Biochemist: How does a small helical protein cover greasy side chains when charged groups and exposed backbone lie right beside them? That is the problem at this site on a Nudix hydrolase domain-containing protein from Bacillales.

The target sequence is: MGYIEDLRALVGTRALILTGVTVLVIDQNSRFLMVQSDKLWKLPGGFIELGESAEEACRREILEETGINIGNLQLIGVFSGKDYFTKLPNGDEYFPVNIAYVTEEILSGDLKPDDIEIQKVQFFKWSSFPKDLTERDRQIFQSFIENLILEGRKGLK

The 65-residue starting minibinder is: SQEEALKRVKEGFDKLLDAQQKGDEEKIKKTAKIVKPRLIEAIKALPDDSKQKKELEKLLKGFDQ

Predicted starting complex, target first:
């Protein structure tokens, strides 16, 4: 059942606070997983559904979008506030609270796009990453690196 | 020092991410080549038993050609 869809039926396009997850999936060769939607490469993820933990949403979204099952998740950070305001083409407005995780545990599955929302999926090296990185994903990558360098201490975003 | 080496890694990654966001393919290649030696230097500066050293060694794999 589509929680956001149901809520929109009640409130229309009015700005909402919506909670989502993004996952930095890293393989054994230090490549990271991206998905392509509407010719834009981005980190995979999506909105949390009713009754899910954030981690359950991560596993569901990665499986749905990319065909793989992932294991343990570690928090990168929470990304929210007015700079992330989004207005969709249909007029729907929201302020996301995006919870970003990293995992190095790829448990099973074959990499395969869902061919509905996601047209391509691929692991990329740091040296040959897709161009036109979104500000959201830049912030996530930057926080990931900062966490490694500062041993877990991170700045607010 | 450790701190200086880590700062240079962070600065290198910041430049790489900026180039990725701007879609500058030549700058992406150039900055990626700068980041690799900075990672090597930082790894050498860290204690052998540190978790941080192990994490940076993993990250270095992402720059192998």
């Amino acid at each position: 059942m589509g929680y956001i869809e149901d809520l929109r039926a009640l409130v229309g396009t009015r700005a909402l606070i919506l909670t989502g997850v993004t996952v930095l999936v890293i393989d054994q060769n230090s490549r990271f997983l991206m998905v392509q939607s509407d010719k834009l490469w981005k980190l995979p993820g999506g909105f949390i559904e009713l009754g899910e933990s954030a981690e359950e949403a991560c596993r569901r979204e990665i499986l749905e979008e990319t065909g793989i099952n992932i294991g343990n998740l570690q928090l990168i950070g929470v990304f929210s506030g007015k700079d992330y305001f989004t207005k969709l083409p249909n007029g729907d407005e929201y302020f996301p609270v995006n919870i970003a995780y990293v995992t190095e545990e790829i448990l099973s599955g074959d990499l395969k796009p869902d061919d509905i929302e996601i047209q391509k999926v691929q692991f990329f090296k740091w040296s040959s990453f897709p161009k036109d990185l979104t500000e959201r994903d830049r912030q996530i990558f930057q926080s990931f690196i900062e966490n490694l360098i500062l041993e877990g201490r991170k700045g607010l975003k | 020092s450790q701190e200086e080496a880590l700062k240079r890694v962070k600065e290198g990654f910041d430049k790489l991410l900026d180039a990725q966001q701007k879609g500058d393919e030549e700058k992406i290649k150039k900055t990626a080549k700068i980041v690799k030696p900075r990672l090597i230097e930082a790894i050498k500066a860290l204690p052998d038993d540190s978790k941080q050293k192990k994490e940076l060694e993993k990250l270095l794999k992402g720059f192998d050609q």

Structural biologist: Its first and third helices cover target W126, I145, L148 and I149, with polar contacts around them. Every structure and outcome here is a model's prediction, not a laboratory measurement. Each round mutates the incumbent, the best binder so far, and is judged against it.

Biochemist: What does K58D+Q65L do?

Structural biologist: It is predicted to be harmful. In helix 3, K58 forms a salt bridge with target E104; aspartate keeps the backbone hydrogen bond to target S30 but sets acid against acid. That repulsion is the likely cost, since position 65 only grazes the target either way.

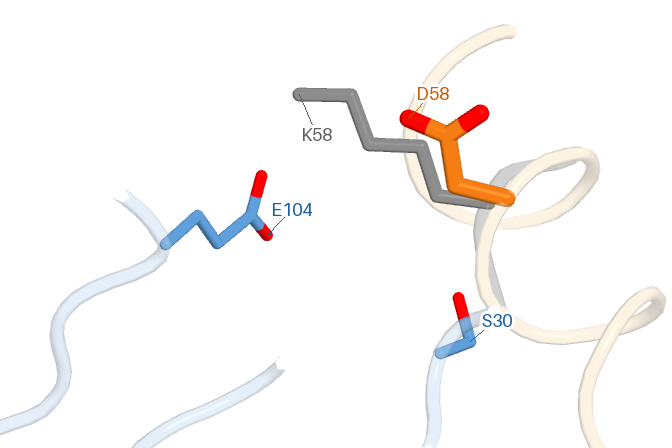
K58D near target S30 and E104, with the old side chain gray, the new one orange and target residues blue. Each close-up shows one of several predicted models, with close polar atoms joined by dashes; a bond that most other predictions lack is treated as absent in the text.

Biochemist: And F13Y+D18R+E55F+K61R?

Structural biologist: That set is predicted to be very damaging. Y13 keeps phenylalanine's partners, R61 stays marginal, and F55 removes a charge conflict with target E104. However, R18 brings positive charge against target R138, and binder L6 and V9 lose target I149. No single mutation can be blamed.

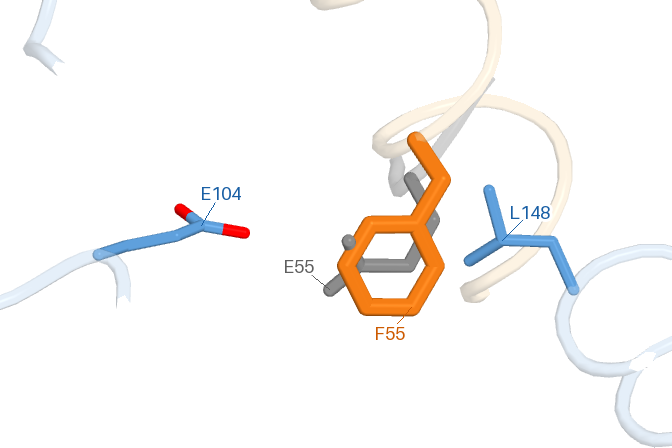
E55F with target E104 and L148.

Biochemist: What about L59V+G62E, both in helix 3?

Structural biologist: The prediction is strongly harmful. Valine is shorter and gives up leucine's packing on target W126 and I145. G62 makes a backbone-to-backbone hydrogen bond with target W126, which glutamate replaces with packing on target K125 and W126. A side chain here may obstruct the close approach of the backbones.

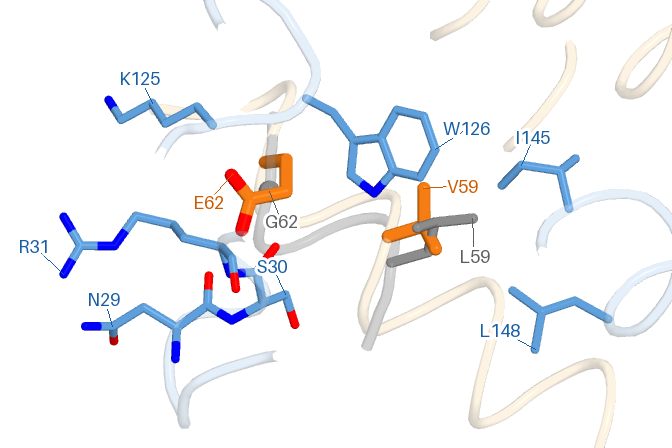
L59V and G62E near target K125, W126, I145 and L148.

Biochemist: How does F13L+G23Q fare?

Structural biologist: It is predicted to be severely damaging. F13, in helix 1, lies against target W126 and I145, but leucine reaches only I145, suggesting that the aromatic ring matters. Meanwhile, Q23 in the loop leans on target K131, and binder Q20 loses its backbone bonds to target D132 and L133.

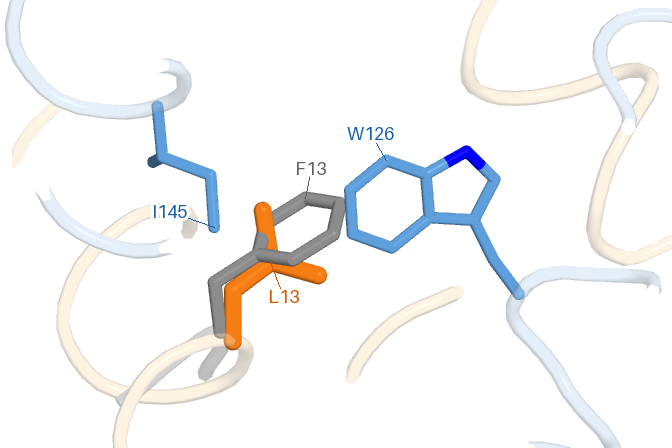
F13L with target W126 and I145.

Biochemist: Suppose acids are swapped for acids, with E55D+D64E?

Structural biologist: That is predicted to be harmless, with no real change. The shorter D55 avoids target E104 while still touching target L148, and E64 retains the backbone bond to target K125. The starting design remains the incumbent.

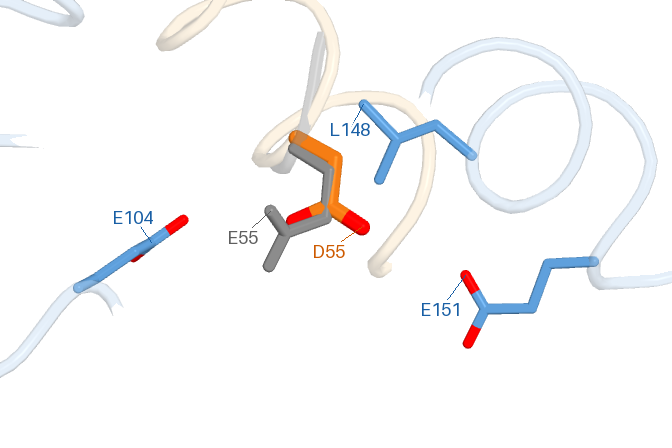
E55D with target E104, L148 and E151.

Biochemist: What happens with L6I+Q52L?

Structural biologist: The pair is predicted to be helpful and becomes the incumbent. I6 keeps target I149 and adds target R153. In helix 3, Q52 hydrogen-bonds to the backbone of target L148 and I149; leucine instead rests on target G152, while binder L46 and P47 gain target L156. Broader nonpolar contact may outweigh the lost bonds.

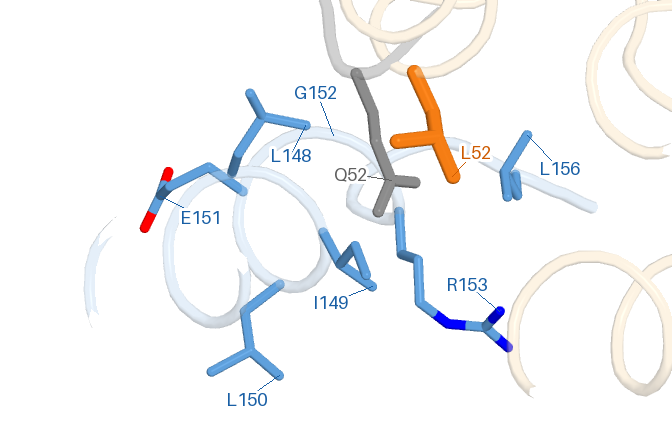
Q52L beside target L148, I149, G152 and L156.

Biochemist: And Q21M+G62E on that background?

Structural biologist: It is predicted to be highly damaging. Methionine cannot replace Q21's hydrogen bonds to target E135 and R138. E62 bonds to the backbone of target W126, but glycine's backbone pairing with target W126 and S127 disappears, and binder L59 loses target I145 and L148. Crowding at 62 again seems plausible.

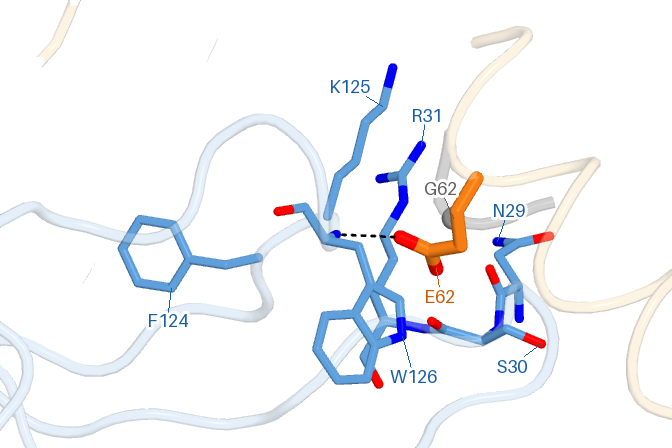
G62E near target S30, K125 and W126.

Biochemist: What comes of E3M+Q21L+S50D+L52A?

Structural biologist: The combination is predicted to be harmful, although M3 reaches target L156 and D50 pairs with target R153. L21 offers only packing to the charged target E135 and R138. The small A52 loses target G152, and binder L46 and P47 leave L156. Either substitution could offset the gains.

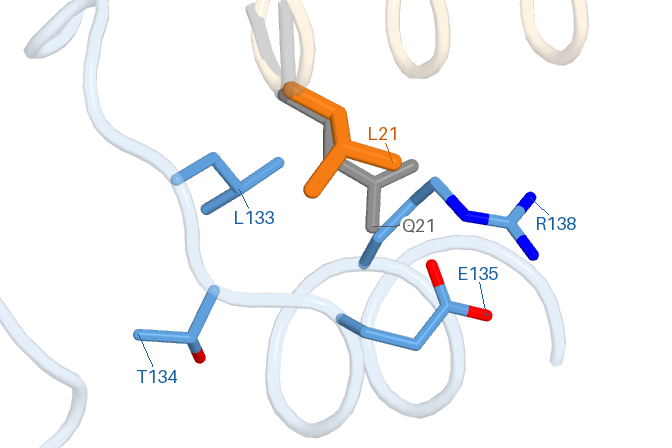
Q21L with target L133, T134, E135 and R138.

Biochemist: How about Q20V+Q21N+K54R+L56F?

Structural biologist: It is predicted to be advantageous, and all four mutations carry forward. V20 preserves glutamine's contacts and adds target K131. N21 trades bonds to target side chains for one to the backbone of target L133. Where L56 hardly meets target L148, F56 covers both L148 and I149, as binder L52 now does. R54 makes no lasting contact. Fuller packing is a reasonable explanation, though no mutation is isolated.

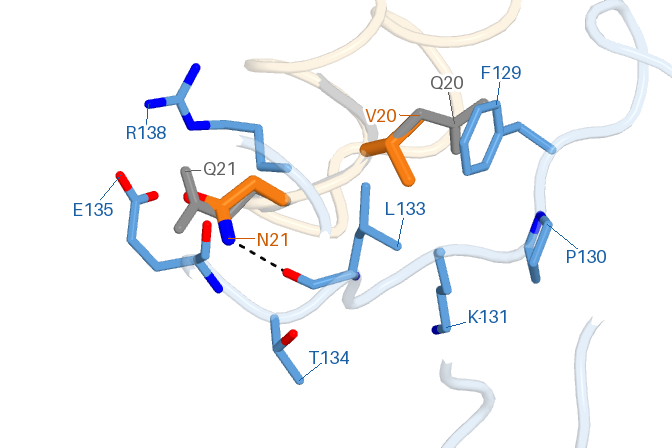
Q20V and Q21N near target F129, K131, L133 and R138.

Biochemist: What does I6L+V20R+L52E+E55F give?

Structural biologist: A very harmful change is predicted. R20 gains bonds to the backbone of target S127 and F129, and F55 finds target I26 and F144. But L6 shifts off target I149, and E52 also loses I149 while approaching the like-charged target E151. The new contacts apparently cannot compensate.

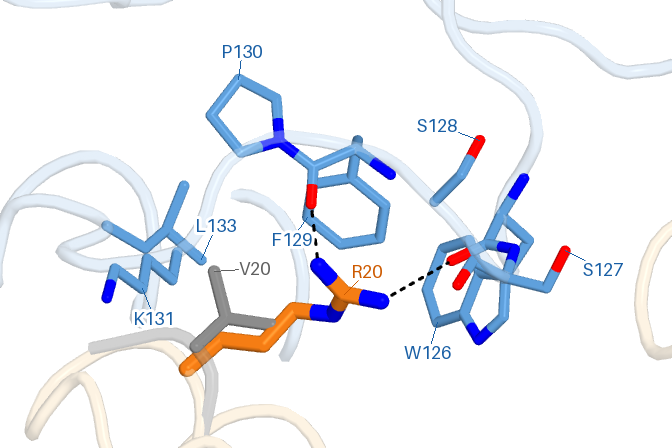
V20R beside target S127, F129, K131 and L133.

Biochemist: And L17W+D18W+V20L+D64Q?

Structural biologist: These are predicted to be tolerated, leaving the incumbent in place. W17 keeps target F141 and Q142 and exchanges target F129 for I145. L20 still covers target F129 and L133, though without valine's backbone bonds. W18 has no steady partner, and Q64 keeps the backbone bond to target K125. Binder K10 loses its salt bridge to target E146, so gains and losses may cancel.

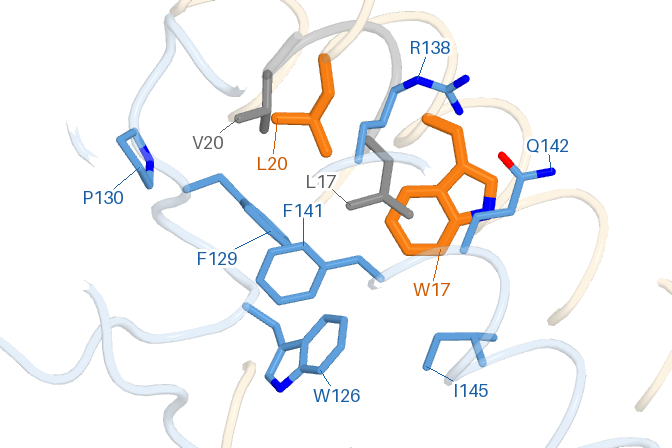
L17W and V20L near target F129, R138, F141, Q142 and I145.

Biochemist: What of I6L+N21Q+E25D+K61E?

Structural biologist: It is predicted to be damaging. Q21 trades the bond to target L133 for its earlier ones to target E135 and R138, L6 keeps target I149, and D25 still pairs with target K131. E61 loses lysine's contact with target N29. Elsewhere, packing on target I145 and I149 thins, but the contacts identify no clear cause.

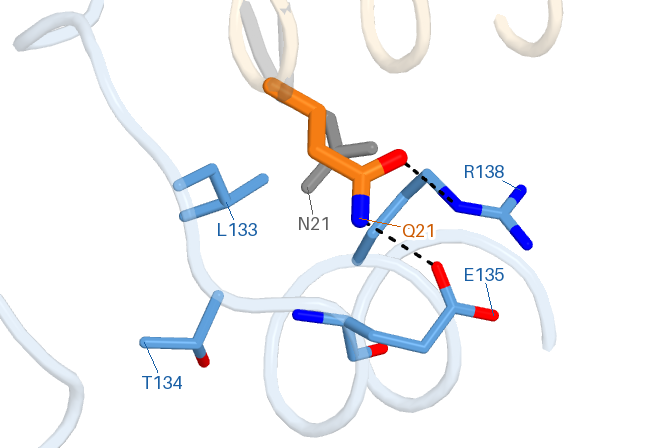
N21Q with target L133, E135 and R138.

Biochemist: How do the aromatics of I28W+L52F fare?

Structural biologist: They are predicted to be markedly harmful. In helix 2, W28 moves from target K131 to S128 and F129, and binder V20 loses K131 too. F52 keeps target I149 and G152 but loses L148. These rings may be too bulky to sit as the aliphatic side chains do.

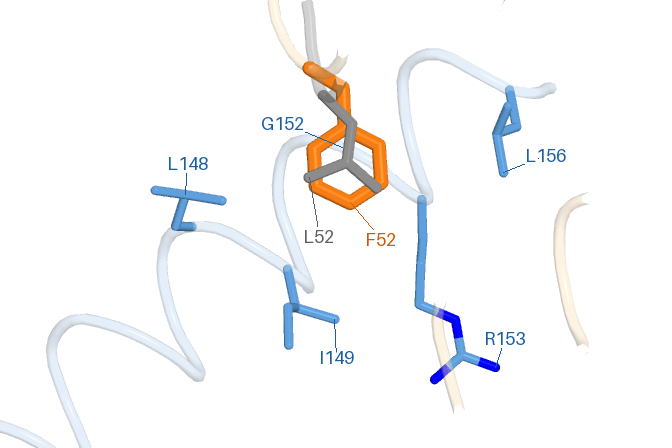
L52F near target L148, I149 and G152.

Biochemist: And V20F+E25K+F56Y+K61E?

Structural biologist: That is predicted to be heavily damaging, and the binder adopts a different pose. F20 now lies on target I26, F144, L148 and L156, while K25, Y56 and E61 have no stable contacts. Reversing the charge that pairs with target K131 could contribute, but the rearrangement obscures individual effects.

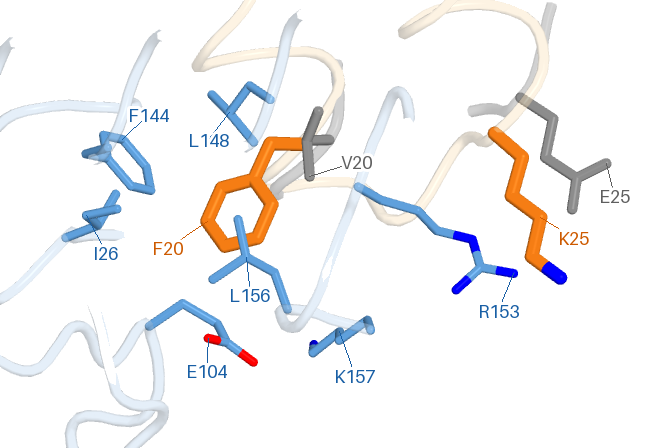
V20F and E25K, with the old binder laid onto the new pose, near target I26, F144, L148 and L156.

Biochemist: What is the effect of E3I+L46V?

Structural biologist: It is predicted to be harmless, with no gain, so the incumbent stays. I3 forfeits a salt bridge to target R153, and V46 no longer reaches target L156. Both contacts appear dispensable, perhaps because they lie at the rim.

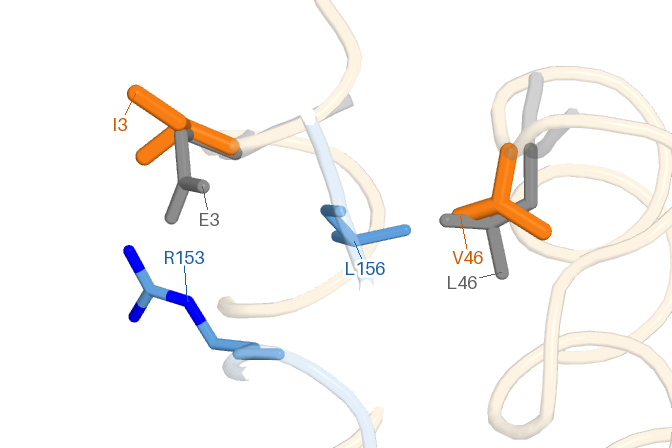
E3I and L46V with target R153 and L156.

Biochemist: And D14A+L16V+N21R+K22P?

Structural biologist: The set is predicted to be very harmful. A14 loses the hydrogen bond to target Q142, although V16 gains target F129. R21 gives up the bond to target L133 and pairs with target E135, but sits beside the positive target R138. P22 only brushes target D132 and may distort the end of helix 1.

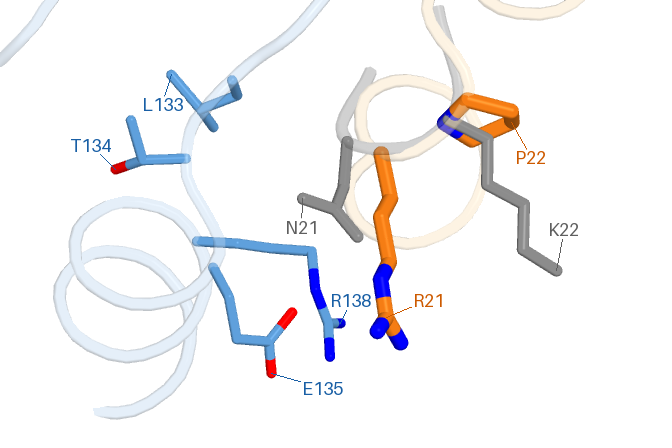
N21R and K22P near target L133, E135 and R138.

Biochemist: Which design comes out best overall?

Structural biologist: The one carrying L6I+Q20V+Q21N+Q52L+K54R+L56F. It is predicted to be far better than the start, with a confidently modelled interface.

Its sequence is: SQEEAIKRVKEGFDKLLDAVNKGDEEKIKKTAKIVKPRLIEAIKALPDDSKLKREFEKLLKGFDQ

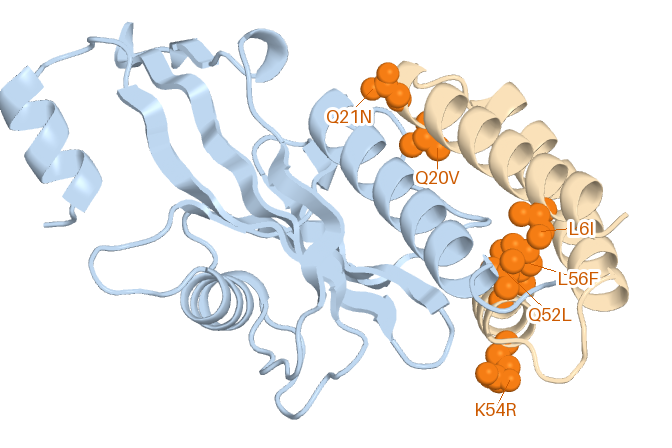
The final complex, with the target pale blue, the binder pale orange and side chains that differ from the start as orange spheres.

Biochemist: So what does this target want from a binder?

Structural biologist: The predictions favor a nonpolar center: binder F13 and L59 on target W126 and I145, and binder I6, L52 and F56 around target I149. Binder 17 takes leucine or tryptophan against target F141, and 20 suits valine or leucine against target F129 and L133.

Around that center, they favor glycine at binder 62 for backbone pairing, a small neutral amide at 21, lysine at 58 facing target E104, and an acid at 25 facing target K131. Binder 3, 46 and 64 look more forgiving.

Most mutations come in groups, so these assignments are inferences. The predictions argue against shrinking binder 13 or 59, putting glutamate at 62, adding rings at 20, 28, 52 or 55, and introducing like charges beside target E104, R138 or E151.